# Nanobody mutants against a pyridoxamine 5'-phosphate oxidase N-terminal domain-containing protein

The target is a pyridoxamine 5'-phosphate oxidase N-terminal domain-containing protein.

Target sequence: MPVKRASRKVREPKASRPHMPGYGIPKGKEGLLSWSWAEQRLEKSHNYWISTARPDGTPHTMVVWGLWLDGRFYFSTGQKSRKARNLAANPRCVICSDRAEQAVIVEGVAELVNDHAFRKQFGDLYQKKYDWDMKDFAEPIYVVRPRVAFGLFERKFMGSATRWTFE

Starting nanobody, numbered sequentially along the chain: QVQLQESGGGLVQAGGSLRLSCAASGSIGSMDAMGWYRQAPGKLRELVAAIILWDDTMYADSVKGRFTISRDNAKNTVYLQMNSLKAEDTAVYYCNAQYRGGEKIYKYWGQGTQVTVSS

Co-folded model of the target and the binder:
Amino acid sequence: MPVKRASRKVREPKASRPHMPGYGIPKGKEGLLSWSWAEQRLEKSHNYWISTARPDGTPHTMVVWGLWLDGRFYFSTGQKSRKARNLAANPRCVICSDRAEQAVIVEGVAELVNDHAFRKQFGDLYQKKYDWDMKDFAEPIYVVRPRVAFGLFERKFMGSATRWTFE
Amino acid sequence: QVQLQESGGGLVQAGGSLRLSCAASGSIGSMDAMGWYRQAPGKLRELVAAIILWDDTMYADSVKGRFTISRDNAKNTVYLQMNSLKAEDTAVYYCNAQYRGGEKIYKYWGQGTQVTVSS
């Protein structure tokens, strides 16, 4: 009796309309952005904004370099950075791509990556993207696992506004 | 074109300190990343410390806790404070800077400054 293992990589997140009453957003699915549209922007983004919360709830936003891989965002920062200290207290964060007119906003949960083999893969891909050598650095690597994402494409008005829900 | 000028190298006893400076001159304001590499005789050049974007510092494992990198954007200058120096820190230290213009990545290197740590 074969047991078919589902891929650990989750299927495409469910697309729906964001809740924006009074903005004239259509109720049907016509005009929704594809998840591939979002992934292209996340993959090609050079810089990313990461938003975290200080212990007192004060928001903190900073620019990072990072990689979008297999439906997750990966980045590295030192343990004493404000974003790292914030994430240690509250792992919830938001990642934004760098083009606001084609915005992809990812709400997710950060955790440390403990996989030694992945550290080499991260360094190789990071070198390819940024031409920056990571092989001898031991700085922590974080993974942000998406919970909800939004796509806003300025050129296509609110008819394209899309929400993605991850399982 | 951007030119990088290192200074502050020299001879120091083990346990001592040095501060390296790298001044950038030319037409570019802020770099996306600035850092220090070093090369000891017979070894490959290795990254020592870097500042990426605004506040992401990176250190080689061998220098973490002993070296501190900092940046003065008004002077287009990066510094490497080197404390608790060891013989294995002996090398030529090179400043490196990088920025992205459009789709291209531009990298610049200094001439290097010698650091020698005696026992």

All structures and binding outcomes here are computed predictions, and none comes from an assay.

## 1. What does Met58→Phe do in the binder's CDR2?

Result: The mutation is predicted to be tolerated, with no real change, so the starting design remains the incumbent (the best so far). Methionine lies against target Met134 and Phe137. The ring keeps both and reaches Ser76 and Glu139, but the wider contact brings no evident benefit.

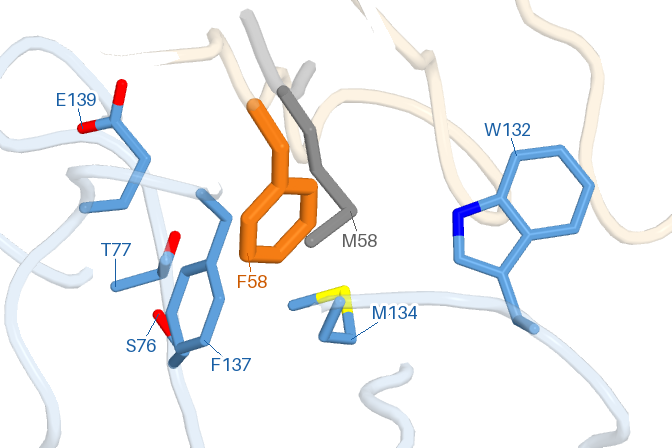
Met58→Phe near target Ser76, Met134, Phe137 and Glu139, with the old side chain gray, the new one orange and target residues blue. Only one of the repeated predictions is pictured each time, with dashes for its possible hydrogen bonds; some don't hold up in repeat predictions, and the text doesn't count them.

## 2. How does Asp55→Arg fare in CDR2?

Result: A large loss is predicted, and the mutant is dropped. Aspartate forms a salt bridge with target Lys83, whereas the arginine mutant cannot be placed reliably. Putting a positive charge beside that lysine probably turns attraction into repulsion.

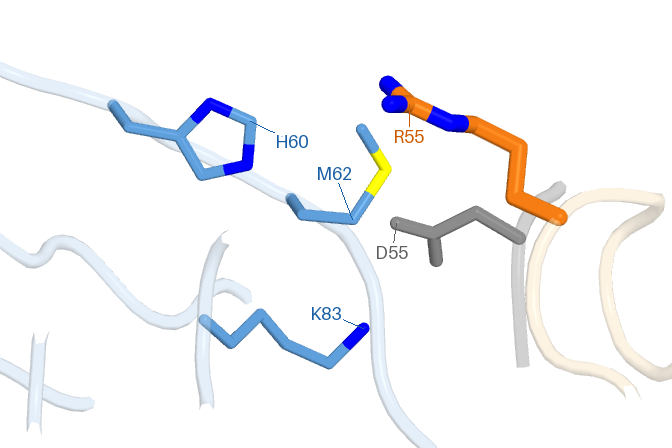
Asp55→Arg with target His60, Met62 and Lys83.

## 3. What follows from Asp32→Glu + Trp54→Leu?

Result: The pair is expected to enhance affinity and becomes the incumbent. In CDR1, Asp32 only grazes target His46 and Trp65, while the longer glutamate hydrogen-bonds to the histidine and rests against the tryptophan. In CDR2, leucine keeps Trp54's contacts with target Met62 and Val63. The added reach at 32 is a plausible cause, though neither mutation is tested alone.

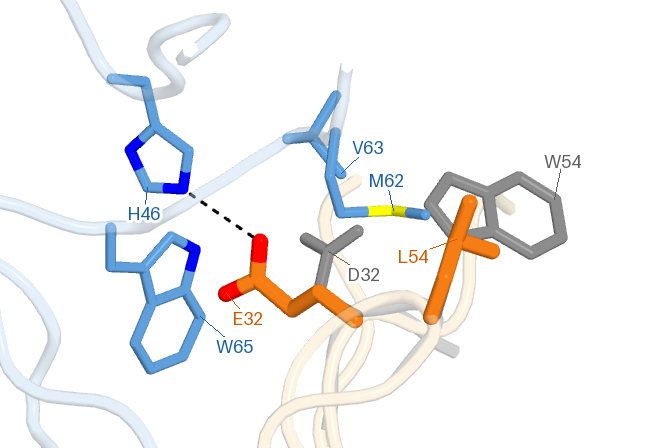
Asp32→Glu + Trp54→Leu with target His46, Met62, Val63 and Trp65.

## 4. What is the effect of Asp55→Gly + Ile105→Met?

Result: This is predicted to be severely damaging, and the incumbent stays. No dependable complex emerges. Glycine has no side chain to pair with target Lys83 or touch Met62, and methionine replaces a branched CDR3 residue lying against target Tyr130 and Asp131. Either could contribute.

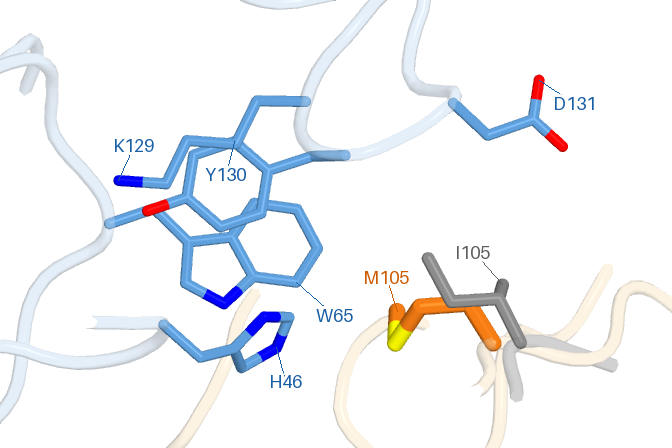
Ile105→Met with target Lys129, Tyr130 and Asp131.

## 5. What happens with Leu53→His + Ile105→Leu?

Result: The mutant is expected to reduce affinity sharply and is set aside. Its binding position is uncertain. In the incumbent, CDR2's Leu53 sits on target Val63, Val64 and Trp65, a hydrophobic stretch that a polar histidine may suit poorly. The subtler change at 105 cannot be judged separately.

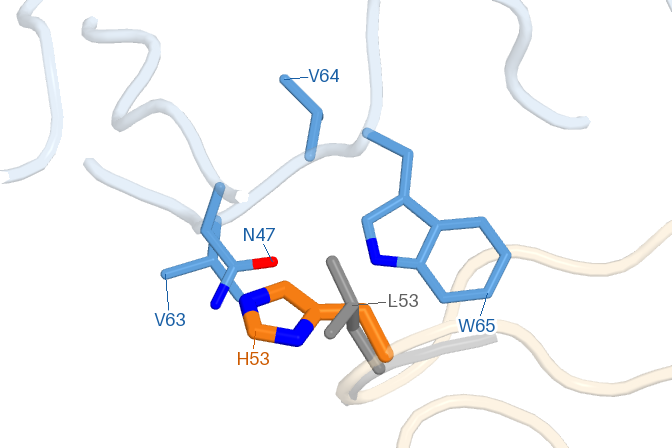
Leu53→His, laid onto the earlier design's pose, with target Asn47, Val63, Val64 and Trp65.

## 6. How does the binder respond to Asp56→Gly + Arg100→Gly?

Result: The prediction is a large loss, with no trustworthy pose, and neither mutation is kept. CDR2's Asp56 hydrogen-bonds to target Thr77 and pairs with Lys83, while CDR3's Arg100 leans on target His46. Glycines remove these side chains and may also loosen both loops.

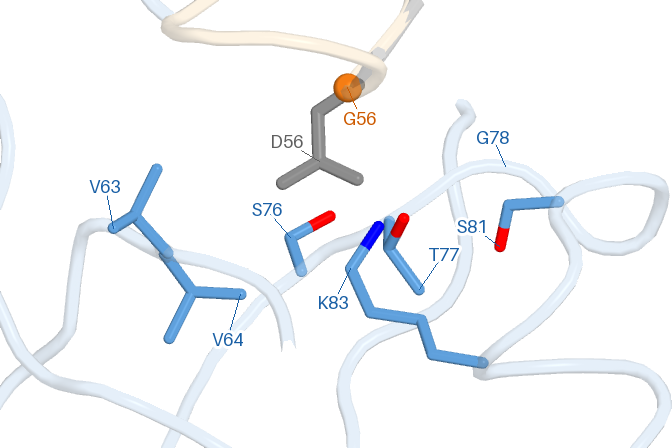
Asp56→Gly with target Thr77, Ser81 and Lys83.

## 7. What does Asp56→Asn + Thr57→Pro do in CDR2?

Result: It is predicted to be highly damaging and is discarded. Residue 56 leaves target Thr77 and Lys83 for Ser81 and the Lys80 backbone. Thr57 only brushes the target, and proline makes no lasting contact. Binder Asp55 picks up Thr77 but loses Met62, and binder Leu54 loses Val63. These shifts suggest that proline's rigid backbone distorts the loop.

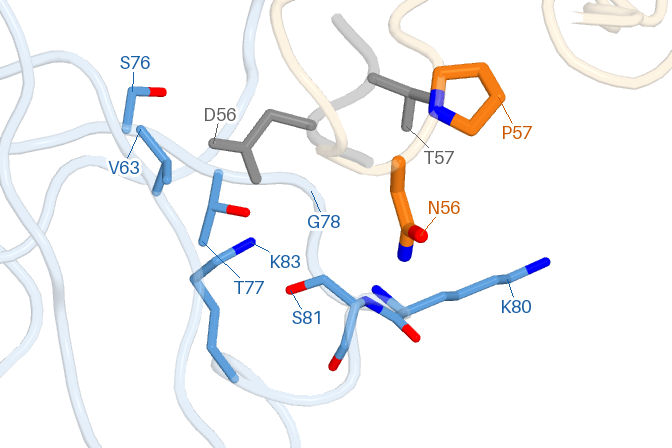
Asp56→Asn + Thr57→Pro with target Thr77, Lys80, Ser81 and Lys83.

## 8. What comes of Asp56→Asn + Thr57→Glu + Met58→Phe + Asn96→Tyr?

Result: A predicted gain makes this the new incumbent. Asn56 gives up the salt bridge but hydrogen-bonds to target Thr77, Lys83 and the Val63 backbone, so asparagine can fit here without proline next door. Glu57 remains peripheral, and Phe58 meets target Ser76, Phe137 and Glu139.

In CDR3, Tyr96 lies against target Trp132, which Asn96 scarcely reached, while binder Gln98 loses that contact. Binder Leu53 adds target Asn47, and binder Arg100 hydrogen-bonds to His46. No single mutation can take the credit.

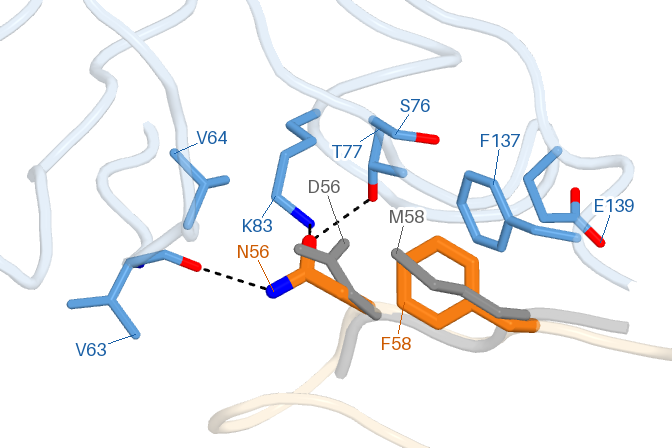
Asp56→Asn + Met58→Phe with target Val63, Thr77, Lys83, Phe137 and Glu139.

## 9. How does Glu32→Tyr + Ala33→Val + Tyr59→Phe + Arg100→Lys fare?

Result: The combination is expected to reduce affinity, leaving the incumbent in place. Tyr32 and Lys100 still touch target His46, but their predecessors' hydrogen bonds to it are gone. Binder Leu53 also loses Asn47, and binder Ile105 loses Asp131.

These losses may outweigh the additions. CDR1's Val33 reaches target Trp65 as well as Trp132, and binder Tyr37, Leu47 and Phe58 engage Trp132. CDR2's Phe59 keeps the backbone bond to target Glu139 and adds one to Ala138.

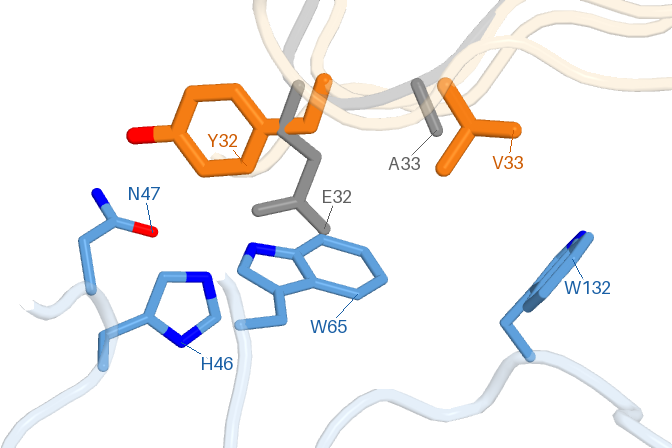
Glu32→Tyr + Ala33→Val with target His46, Asn47, Trp65 and Trp132.

## 10. What follows from Ile52→Leu + Leu53→Val + Phe58→Leu + Tyr59→Thr?

Result: A large predicted loss rules out this CDR2 mutant, which finds no convincing placement. The incumbent's Ile52 touches target Trp65 and Trp132, Leu53 covers Val63 through Trp65, Phe58 meets Phe137, and Tyr59's backbone bonds to Glu139. Reshaping or shrinking them together may spoil the fit, even though the loop stays largely hydrophobic.

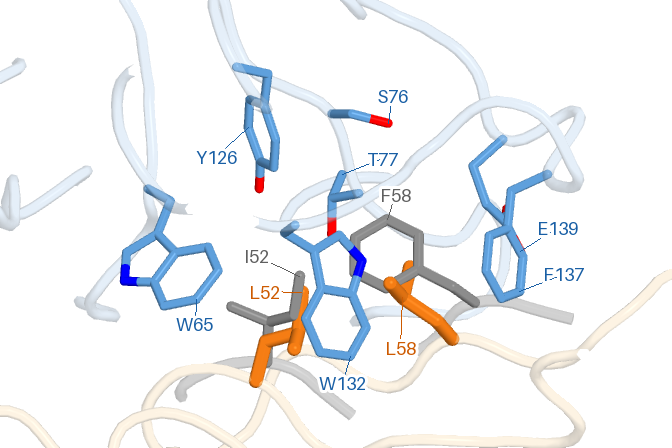
Ile52→Leu + Phe58→Leu with target Trp65, Trp132, Phe137 and Glu139.

## 11. What is the effect of Leu53→Asn + Asp55→Asn?

Result: The pair is predicted to be damaging and is not retained. Of leucine's target partners, Asn53 keeps only Val63. Asn55 still touches target Met62 but has no charge for the Lys83 salt bridge. Binder Leu54 loses Met62 and Val63, and binder Asn56 loses its bond to the Val63 backbone, suggesting that these neighbours support one another.

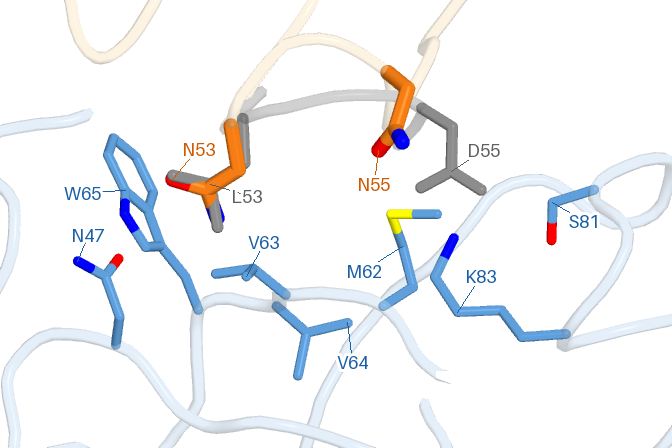
Leu53→Asn + Asp55→Asn with target Met62, Val63, Trp65 and Lys83.

## 12. What happens with Leu54→Ile + Asp55→Ser + Phe58→Val + Arg100→Met?

Result: A loss is predicted, so the incumbent stands. Ile54 keeps target Met62 but not Val63, Ser55 forfeits the Lys83 salt bridge, and the smaller Val58 retains only Phe137. Met100 touches target His46 without hydrogen-bonding to it. Binder Asn56 loses its bonds to Val63 and Lys83, and the binder's framework Glu46 comes near the like-charged target Asp136. The cost may be spread across these changes.

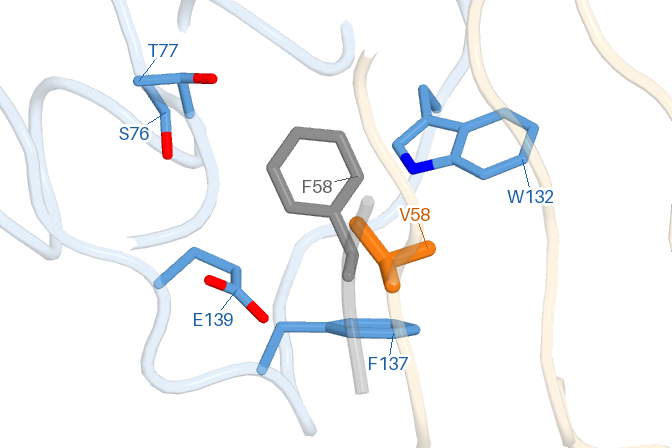
Phe58→Val with target Ser76, Phe137 and Glu139.

## 13. What does Leu53→Pro do?

Result: This single mutation is expected to reduce affinity greatly and is rejected. Proline keeps target Val63 and Trp65 but misses Asn47 and Val64, and binder Ile105 loses Asp131. Leucine's reach probably matters here, and proline may also strain CDR2.

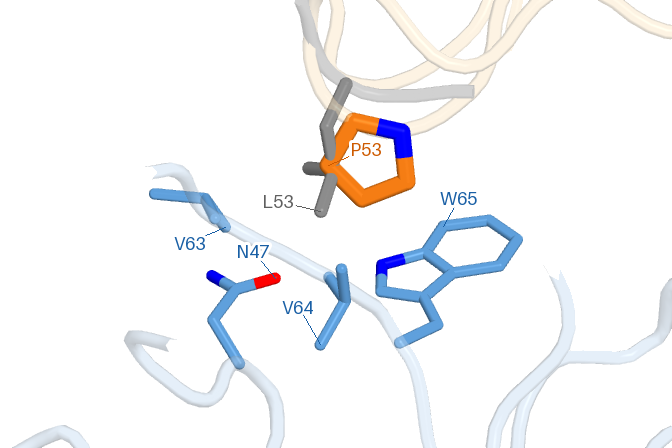
Leu53→Pro with target Asn47, Val63, Val64 and Trp65.

## 14. How does Ile52→Phe + Phe58→Leu + Arg100→Tyr + Ile105→Lys fare?

Result: The set is predicted to be severely damaging, and the incumbent is unchanged. Without a reliable complex, the cause is unclear. Phe52 may crowd target Trp65 and Trp132, while Leu58 removes the ring beside Phe137. Tyr100 replaces a hydrogen-bond partner of target His46, and Lys105 puts a charge where isoleucine meets Tyr130.

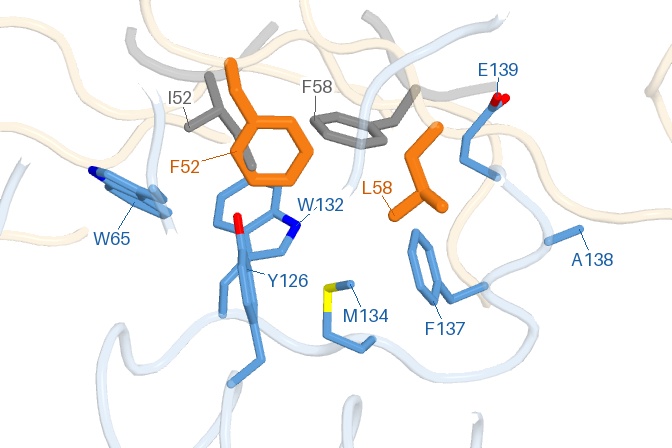
Ile52→Phe + Phe58→Leu with target Trp65, Trp132, Phe137 and Glu139.

## 15. What comes of Asp55→Trp?

Result: It brings a large predicted loss and is not carried forward. Tryptophan touches target Met62 but cannot form the Lys83 salt bridge. Its bulk seems to disturb the loop, as binder Leu54 loses Met62 and Val63 and binder Asn56 loses its bond to Thr77. Every replacement tried at 55 removes the negative charge, a likely shared weakness.

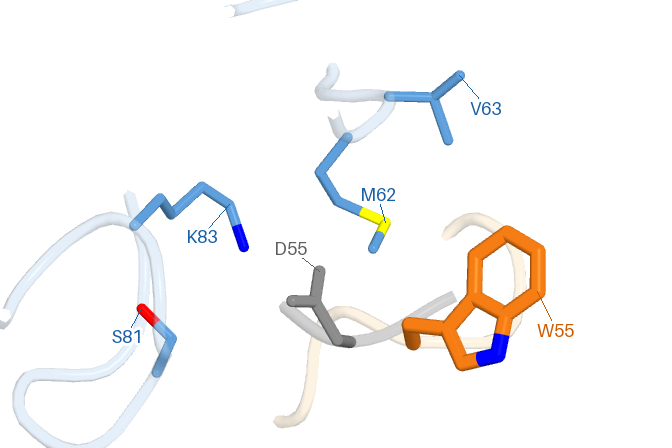
Asp55→Trp with target Met62, Val63, Ser81 and Lys83.

## 16. What follows from Leu53→Phe + Asp55→Lys + Phe58→Glu + Ile105→Phe?

Result: Affinity is expected to fall steeply, and the mutant is dropped. No credible pose is found. Lys55 reverses the charge facing target Lys83, and Glu58 brings an acid to a site bordered by target Phe137 and Glu139. The new rings may also fit poorly where Leu53 meets target Trp65 and Ile105 meets Tyr130.

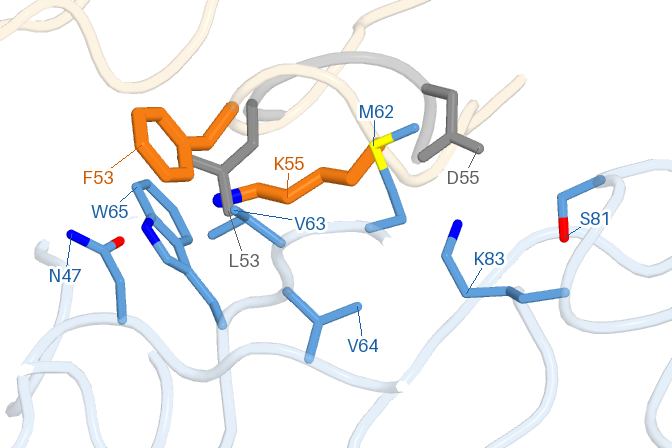
Leu53→Phe + Asp55→Lys with target Met62, Val63, Trp65 and Lys83.

## 17. What does Ala33→Leu do in CDR1?

Result: The mutation is predicted to be advantageous and gives a new incumbent. Alanine touches only target Trp132, whereas leucine spans Trp65 and Trp132. In the binder's framework, Tyr37 now hydrogen-bonds to Trp132 and Leu47 rests against it, while binder Ile52 reaches target Tyr126. Leucine probably fills spare room beside the tryptophans. Val33 made similar contacts in mutant 9, where the accompanying mutations may have masked a benefit.

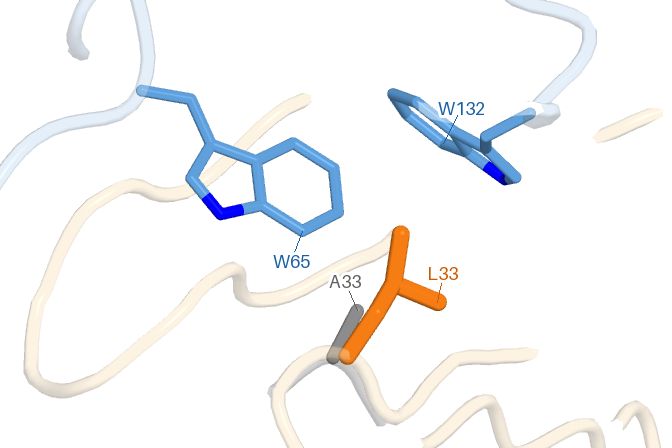
Ala33→Leu with target Trp65 and Trp132.

## The resulting design

The best design carries Asp32→Glu + Ala33→Leu + Trp54→Leu + Asp56→Asn + Thr57→Glu + Met58→Phe + Asn96→Tyr. It shows a large predicted gain over the start, with a confidently modelled interface.

Final sequence: QVQLQESGGGLVQAGGSLRLSCAASGSIGSMELMGWYRQAPGKLRELVAAIILLDNEFYADSVKGRFTISRDNAKNTVYLQMNSLKAEDTAVYYCYAQYRGGEKIYKYWGQGTQVTVSS

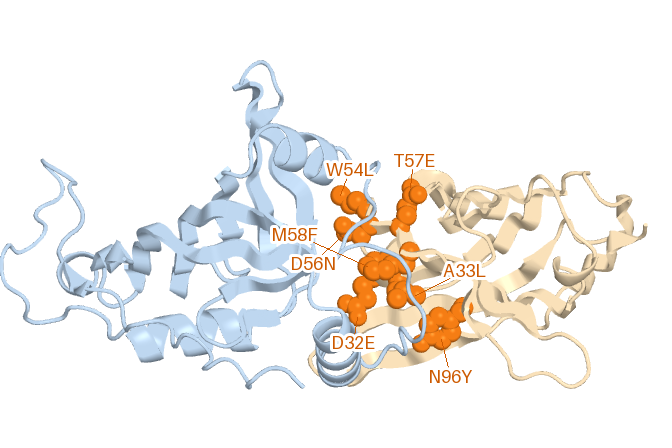
The whole final complex, with the target pale blue, the binder pale orange and side chains that differ from the start as orange spheres.

## What does this target want from a binder?

The predictions favor hydrophobic cover for target Trp65 and Trp132. Binder Leu33 and Ile52 touch both, and Leu47, Ala50, Phe58 and Tyr96 gather around Trp132. Leucines at binder positions 53 and 54 suit the target stretch from Met62 to Trp65.

Among polar contacts, they favor binder Asp55 opposite target Lys83, a hydrogen-bonding residue at 56 for Thr77 and Lys83, and Glu32 reaching His46, with Arg100 alongside. Binder Ile105 against target Tyr130 is retained too, as are the salt bridges from binder Lys64 to Glu139 and Lys107 to Asp131, though none is tested alone.

The clearest changes to avoid are arginine or tryptophan at binder position 55 and proline at 53, each predicted to be highly damaging by itself. Other replacements at these positions, proline at 57, glycines at contact sites and the loss of hydrogen bonds to target His46 are also disfavored, but only on the evidence of combined mutations.